# Shaping a minibinder for a Sneathiella twin-arginine signal protein

A greasy, flexible methionine sits on a helix of this target, with a leucine nearby and a mostly polar neighborhood around them. The target is a twin-arginine translocation signal domain-containing protein from Sneathiella, possibly just one domain of it, and its partner here was a 94-residue helical minibinder.

Target sequence: MDKRTFLKTIAALPAVAIPTAAVAGDNDRLIAAMVAEHARLSDWAGSPDCQTDDDLTAAMEAANNATATLHEIPADSLAGVREKVRWLRRPENFNNGCLGGCDVLTSIFEDVERLG

Starting binder: GALEEVLEELRKNPSDPEALKKLLYKAAQIIRQEGIDEEEFVAFVREALEIVDPELIINGQFEPFRKNLPPELQDVFAKLLEERIEIERARRLQ

Folding the sequences together gives this model.
Amino acid sequence: MDKRTFLKTIAALPAVAIPTAAVAGDNDRLIAAMVAEHARLSDWAGSPDCQTDDDLTAAMEAANNATATLHEIPADSLAGVREKVRWLRRPENFNNGCLGGCDVLTSIFEDVERLG
Amino acid sequence: GALEEVLEELRKNPSDPEALKKLLYKAAQIIRQEGIDEEEFVAFVREALEIVDPELIINGQFEPFRKNLPPELQDVFAKLLEERIEIERARRLQ
């Protein structure tokens, strides 16, 4: 059951499509960790705790680096897709170059078609 | 002051969405640390919206700025942004 995922709340999906080939796996956990790190750094950068221009610049660069390769990691299940969507819905990601040509959006489409 | 420096940097990069994002985070940081009265805030926002490429405005690139503002300025900003978007939409329907 190592790479299988369970998508009980999202998955009106047939159980046959999920249990053995699409189980939550290492990629879904990696995607979630990358998205969480990006969120942590971006939220911190916008918070009162971020007090200098140098700290701001460093936090924003680290946030960008945390998800720089997010589009290259195929989701093992809809749980990973959900995390990519969470990333995309953040204000700093949704409203700029992510529309119309965003590699993360493309990778979401590829994941959904593959997982099916 | 510090916000005028942000405006000068925006003038150098009015069409770059990554530069805009960073400068807006910086502007919100300055506003939180130094405070601003509403009239100064309105003036800053109107000038920024005059400088920045309208495509970035319509595409919602200012949304992180709203999120990072003190709560009492978020609705003021939203109103100014909506007014600017309506002006741009009217221009395009000509």

That methionine is Met60. In the starting model, the binder's second helix lay across it and reached the target's loop from Ser47 to Thr52, while the fifth helix met the region around the target's Pro91. A script chose the replacements, and each round was compared with the baseline, the best design up to that point. Every structure and binding outcome here came from a computer prediction, and none was measured.

## Round 1: E63N

Glu63, on the binder's fifth helix, rested against the target's Pro91. On this prediction, replacing it with asparagine would make binding much weaker, so the baseline stayed.

The variant could not be placed on the target with confidence. Asparagine is shorter, uncharged and less comfortable in a helix, but one lost contact hardly explains so large a drop.

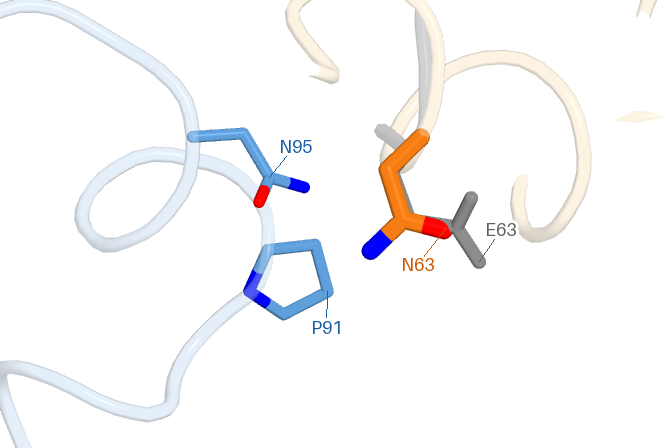
E63N laid onto the earlier pose near the target's Pro91 and Asn95, with the old side chain in gray, the new one in orange and target residues in blue. Here and below, any dashes link polar atoms that lie close in one sampled model; the discussion ignores those that don't recur across predictions.

## Round 2: E18W

The binder's Glu18, early in the second helix, only grazed the target's Asn64 and Asn96. The E18W variant was predicted to bind about as strongly as the baseline, and it was not kept.

Tryptophan merely brushed the target's Glu61, apparently finding nowhere to bury its ring. Elsewhere, the binder's Gln29 and Gln33 each loosened their hold on the target's loop.

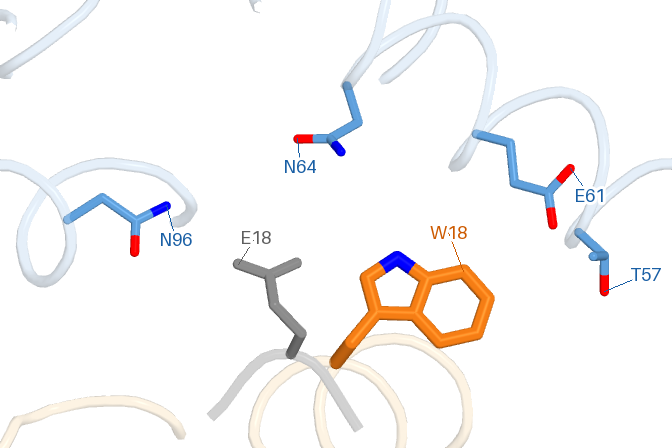
E18W beside the target's Thr57, Glu61, Asn64 and Asn96.

## Round 3: Q29Y

Gln29, farther along the binder's second helix, hydrogen-bonded to the backbone of the target's Cys50 and Thr52. Computationally, the binder carrying Q29Y bound far less favorably than the baseline and was dropped.

No reliable pose emerged. Exposed loop backbone offers hydrogen bonds in particular directions, and a rigid ring may be unable to meet them as a flexible polar chain can.

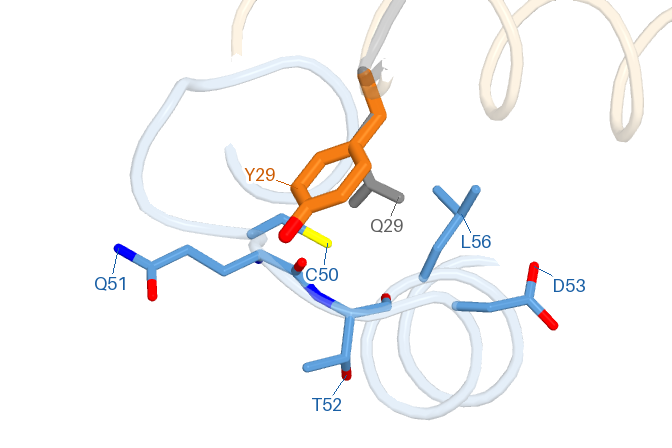
Q29Y laid onto the earlier pose, with the target's Cys50, Gln51, Thr52 and Asp53.

## Round 4: K22Y

The binder's Lys22 hydrogen-bonded to the target's Thr57 and lay against both Thr57 and Met60. If you make K22Y in this binder, predicted binding goes up, and this variant became the baseline.

Tyrosine gave up the hydrogen bond but covered the target's Leu56 as well as Thr57 and Met60. A broad ring likely suits this nonpolar patch better than a thin chain with a charged tip.

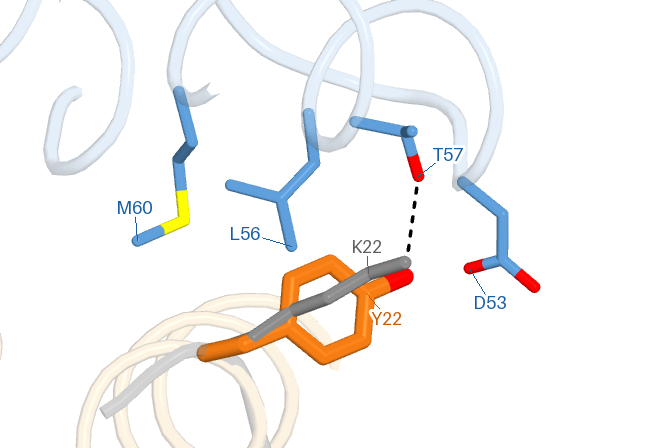
K22Y with the target's Asp53, Leu56, Thr57 and Met60.

## Round 5: Q29R

In the new baseline, the binder's Gln29 hydrogen-bonded to the backbone of the target's Cys50 and leaned on Gln51. On this prediction, arginine there would make binding stronger, and Q29R was carried forward alongside K22Y.

Arg29 lay along the target's Gln51 and Thr52, hydrogen-bonded to the Thr52 backbone and formed a salt bridge with Asp53. Unlike tyrosine, it kept a flexible hydrogen-bond donor at the loop while adding a complementary charge. That plausibly outweighed the packing lost by the binder's Lys26 and Arg32.

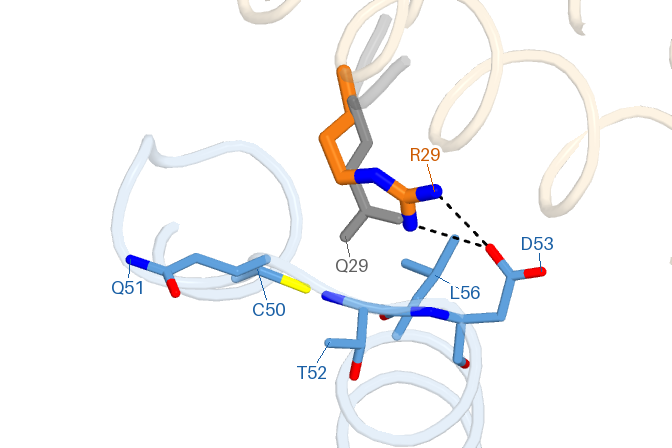
Q29R with the target's Cys50, Gln51, Thr52 and Asp53.

## Round 6: K21Q and V45T

The binder's Lys21 sat against the target's Met60 and Glu92, while Val45, on its third helix, made no lasting contact with the target. The variant with both K21Q and V45T was predicted to bind more strongly, and it became the baseline.

Gln21 touched the same residues as lysine had, and Thr45 stayed out of the interface. Elsewhere, the binder's Pro17 settled onto the target's Asn95 and Asn96, and its Glu18 hydrogen-bonded to Asn64. The fifth helix lost some packing, including that of Glu63 on the target's Pro91. A small shift in seating may explain the gain, but neither replacement can be credited alone.

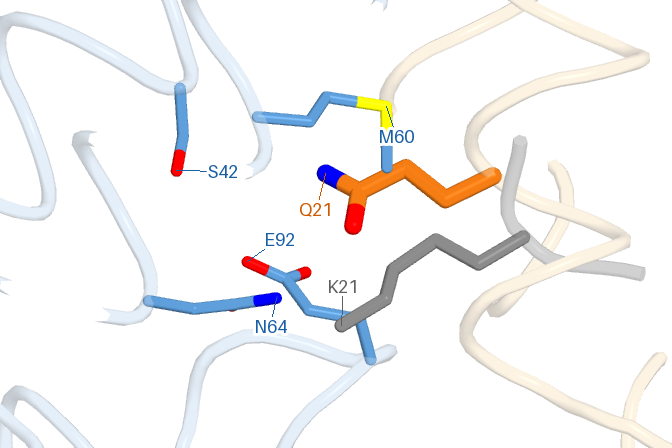
K21Q with the target's Ser42, Met60, Asn64 and Glu92.

## Round 7: Q21Y and N68Y

The binder's Gln21 bridged the target's Met60 and Glu92, and its Asn68, on the fifth helix, rested on the target's Gly46. Computationally, the binder carrying Q21Y and N68Y bound much less favorably than the baseline, and both were discarded.

Tyr21 left Met60, touching Pro91 and Glu92 and hydrogen-bonding to the Pro91 backbone. Tyr68 stayed on Gly46. The binder's Tyr25 lost a hydrogen bond to the target's Ser42 backbone, and Arg29 switched from the Thr52 backbone to that of Gln51. The added bulk may have unseated the second helix, though either ring could be responsible.

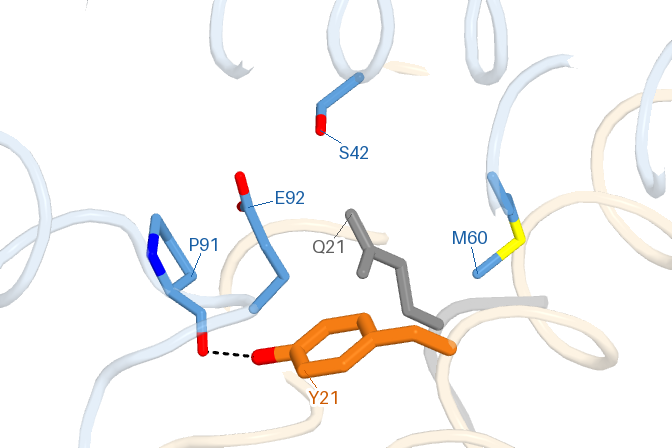
Q21Y with the target's Ser42, Met60, Pro91 and Glu92.

## Round 8: Y25E

Tyr25, in the middle of the binder's second helix, hydrogen-bonded to the target's Ser42 backbone and nestled against Ser42, Ala45, Gly46 and Leu56. If you make Y25E, modelled binding falls steeply, so tyrosine stayed.

Glutamate still reached Ala45, Gly46 and Leu56 but lost Ser42 entirely, and the binder's Arg29 lost its bond to the Thr52 backbone. Small residues such as alanine and glycine leave room for a ring, and a charged carboxylate is probably a poor filler for that space.

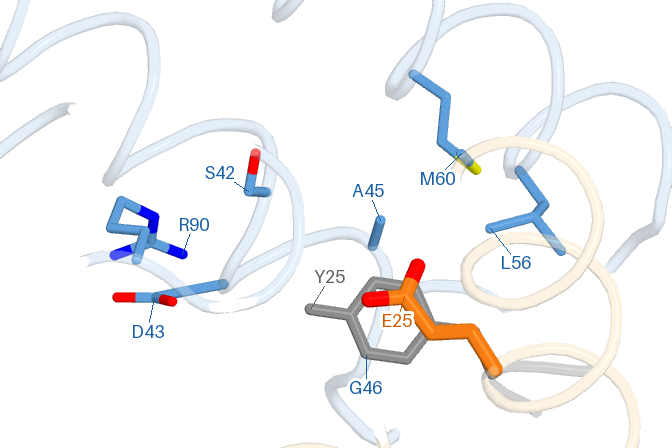
Y25E with the target's Ser42, Ala45, Gly46 and Leu56.

## Round 9: Y25V and Q61N

This round shortened both the binder's Tyr25, lodged between the target's Ser42 and Leu56, and its Gln61, which hydrogen-bonded to the target's Asn95. On this prediction, Y25V with Q61N would make binding far weaker, and the baseline held.

The model found no convincing arrangement for the complex. Valine has neither tyrosine's reach nor its hydroxyl, which fits the glutamate result, but the shorter side chain at position 61 may share the blame.

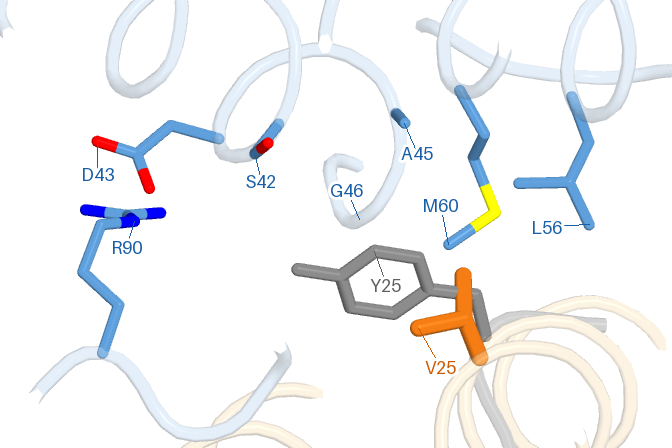
Y25V with the target's Ser42, Ala45, Gly46 and Leu56.

## Round 10: N59Q

Asn59, on the binder's fourth helix, lay against the target's Phe94. The N59Q variant was expected to bind less strongly, and it was set aside.

The longer amide touched Asn95 instead. The binder's Glu63 regained the target's Pro91, but Pro17 and Glu18 lost the contacts they had picked up in round 6. One extra methylene may have been enough to tilt the binder.

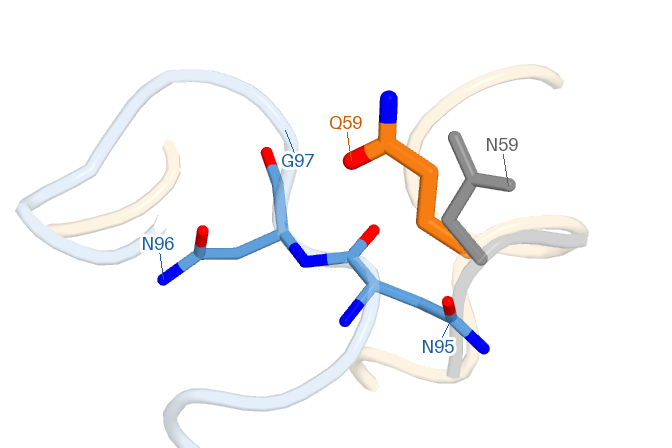
N59Q near the target's Asn95, Asn96 and Gly97, with the old binder laid onto the new pose.

## Round 11: Y22F

The binder's Tyr22 covered the target's Leu56, Thr57 and Met60. Computationally, the binder carrying Y22F bound comparably to the baseline, which kept its tyrosine.

Phenylalanine covered the same patch, although the binder's Pro64 slipped off the target's Pro91. Since this replacement removes only the hydroxyl, the ring itself was probably the source of the gain in round 4.

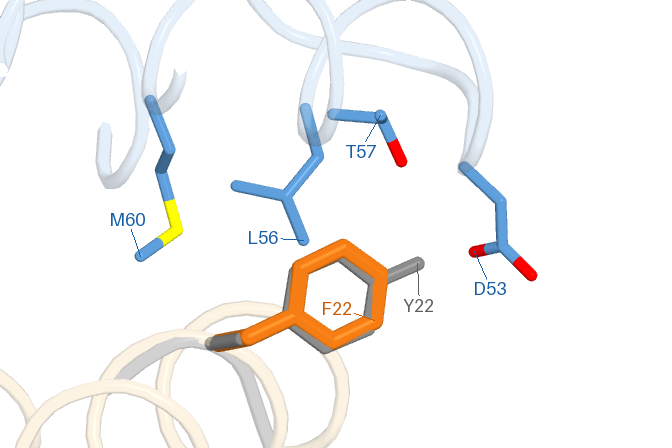
Y22F with the target's Leu56, Thr57 and Met60.

## Round 12: L56Y

The binder has its own Leu56, on the fourth helix, where it touched the target's Asn95 and Leu99. If you make L56Y, expected binding goes down, so the leucine was retained.

Tyrosine kept Asn95 but missed Leu99, and the binder's Pro17 came away from the target's Asn96. A branched aliphatic side chain seems to fit against the target's leucine better than a larger, flat ring.

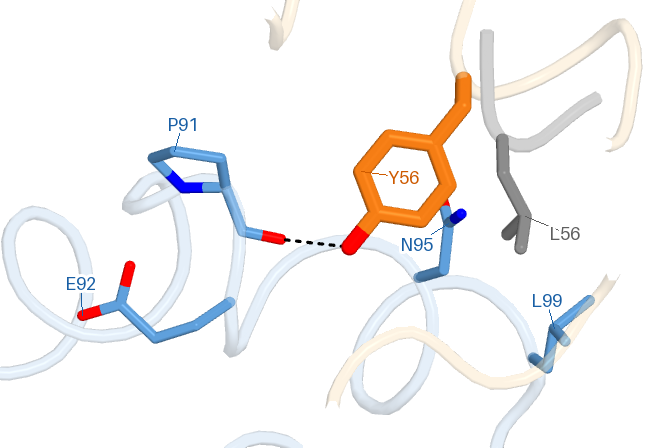
L56Y with the target's Pro91, Glu92, Asn95 and Leu99.

## Round 13: E55D

The binder's neighboring Glu55 scarcely reached the target's Asn95. On this prediction, E55D would make binding essentially no different, and the baseline was unchanged.

Aspartate was just as peripheral. With the charge preserved and so little contact at stake, side-chain length likely mattered little.

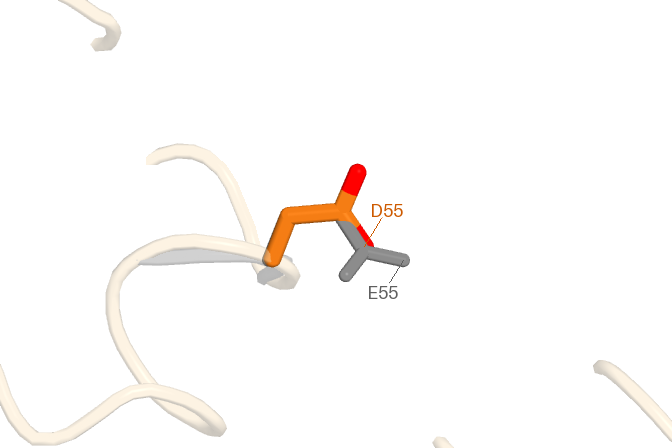
E55D, with no target residue close enough to be drawn.

## Round 14: Q21D

This round returned to the binder's Gln21, between the target's Met60 and Glu92. The Q21D variant was predicted to bind less strongly and was not adopted.

Aspartate touched only Glu92. The binder's Arg29 again traded the Thr52 backbone for that of Gln51, and Arg32 left the target's Pro48. The side chain was probably too short for Met60, and its negative charge near Glu92 may not have helped.

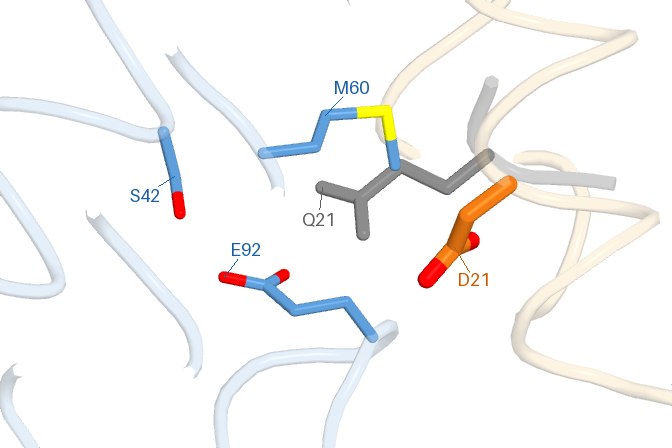
Q21D with the target's Ser42, Met60 and Glu92.

## Round 15: K26H

The binder's Lys26 lay against the target's Asp53 and formed a salt bridge with it. Computationally, the binder carrying K26H bound far less favorably, so lysine stayed.

There was no trustworthy pose to inspect. Histidine is shorter and mostly uncharged at neutral pH, so losing the salt bridge is a reasonable explanation.

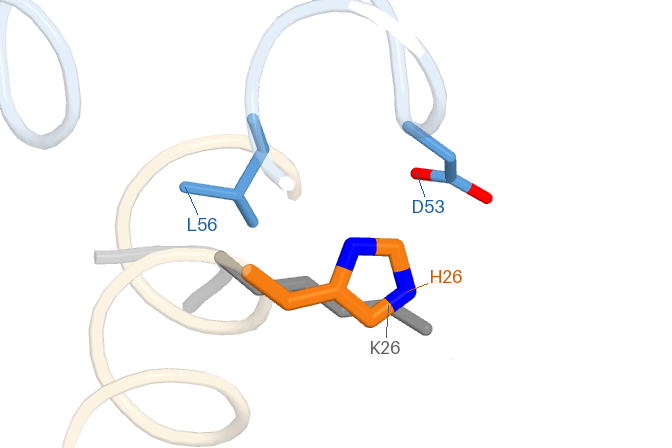
K26H with the target's Asp53 and Leu56.

## Round 16: P64W

Pro64, on the binder's fifth helix, sat against the target's Pro91. If you make P64W, predicted binding drops, and the baseline stood.

Tryptophan moved over to the target's Gly46. The binder picked up packing on Met60, Cys98 and Leu99, but Arg32 lost its hydrogen bond to the Gly46 backbone, Gln61 lost its bond to Asn95, and Asn59 left Phe94. The big ring seems to have rearranged the interface at a net cost.

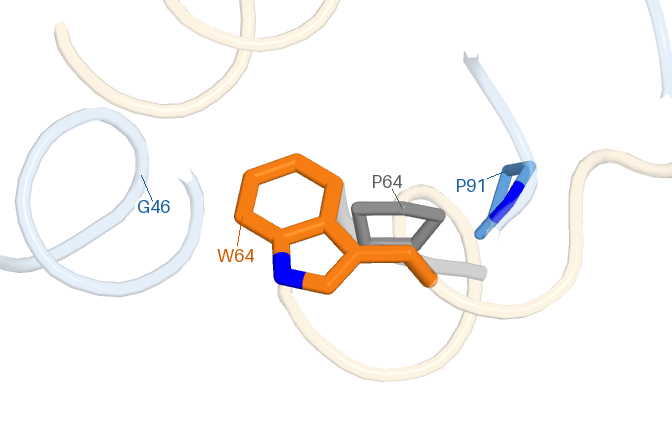
P64W with the target's Gly46 and Pro91.

## Round 17: R29F

The binder's Arg29 stretched along the target's Gln51, Thr52 and Asp53, making its backbone hydrogen bond and salt bridge. On this prediction, R29F would make binding much weaker, and arginine was kept.

As with tyrosine at this position, the binder had no dependable placement. Phenylalanine can supply neither polar interaction, reinforcing the idea that this loop favors a flexible donor.

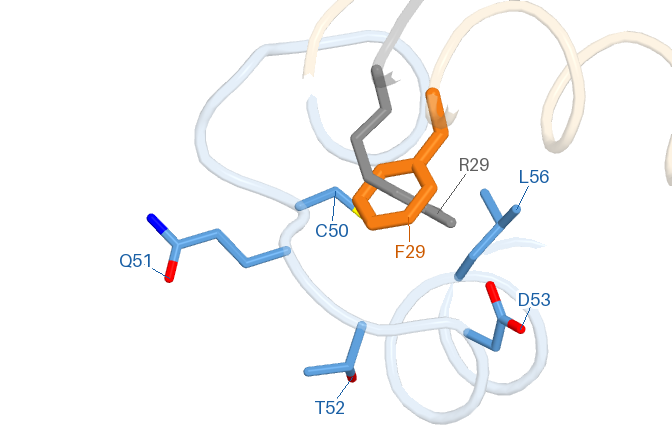
R29F with the target's Cys50, Gln51, Thr52 and Asp53.

## Round 18: Q21N

Here the binder's Gln21, touching the target's Met60 and Glu92, was shortened while keeping its amide. The Q21N variant was predicted to bind far less strongly, and it was rejected.

Asparagine stayed on Glu92 and hydrogen-bonded to its backbone, but lost Met60. The binder's Arg29 and Arg32 changed as they had with aspartate, and Asn59 left the target's Phe94. Since neutral asparagine also suffered, reach seems more important than charge, although the contacts don't clearly explain why it fared worse than aspartate.

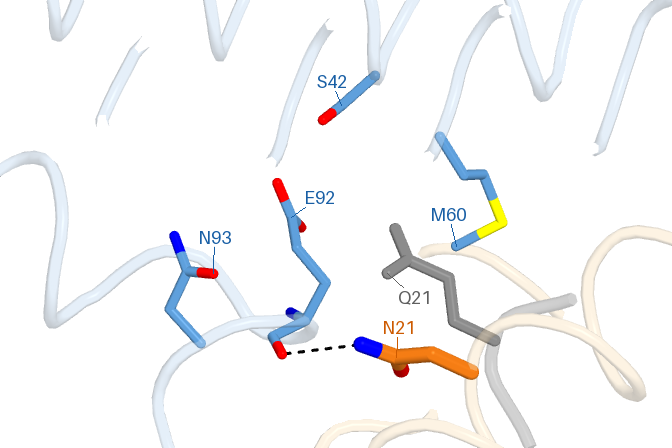
Q21N with the target's Ser42, Met60, Glu92 and Asn93.

## The best design

The best design was the baseline from round 6, carrying K21Q, K22Y, Q29R and V45T. It was predicted to bind far better than the starting binder, with a confidently modelled interface.

Final binder: GALEEVLEELRKNPSDPEALQYLLYKAARIIRQEGIDEEEFVAFTREALEIVDPELIINGQFEPFRKNLPPELQDVFAKLLEERIEIERARRLQ

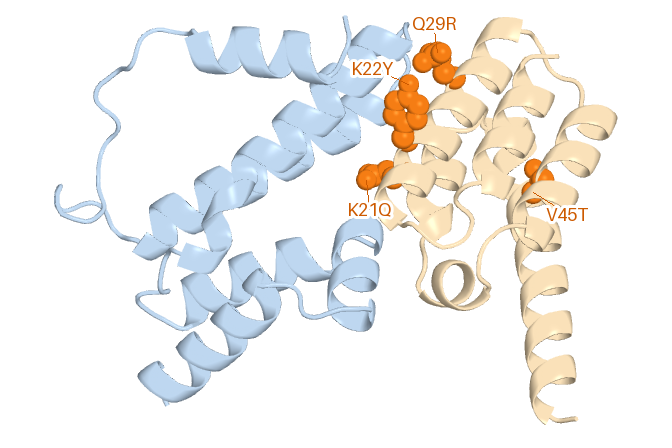
The whole final complex, with the target in pale blue, the binder in pale orange and the side chains that differ from the start as orange spheres.

## What this target wants from a binder

The predictions favor an interface carried by the binder's second helix. Position 22 suits an aromatic ring, tyrosine or phenylalanine, over the target's Leu56, Thr57 and Met60. Position 25 favors tyrosine, which fills the space by Ala45 and Gly46 and bonds to the Ser42 backbone. Position 21 appears to need a long, slender side chain such as glutamine that reaches both Met60 and Glu92.

Toward the target's loop, the predictions favor long, positive side chains: Lys26 and Arg29 both pair with the target's Asp53, and Arg29 also bonds to the backbone. The binder's Arg32 adds further backbone bonds, though it was never varied. On the other flank, the binder's modestly sized Leu56, Asn59 and Pro64 were each preferred to a larger replacement, and Glu63 to asparagine for unclear reasons.

The models argue against rings at position 29, histidine at 26, glutamate at 25 and short side chains at 21. Aromatic bulk earned a predicted gain only on the nonpolar patch around the target's Met60.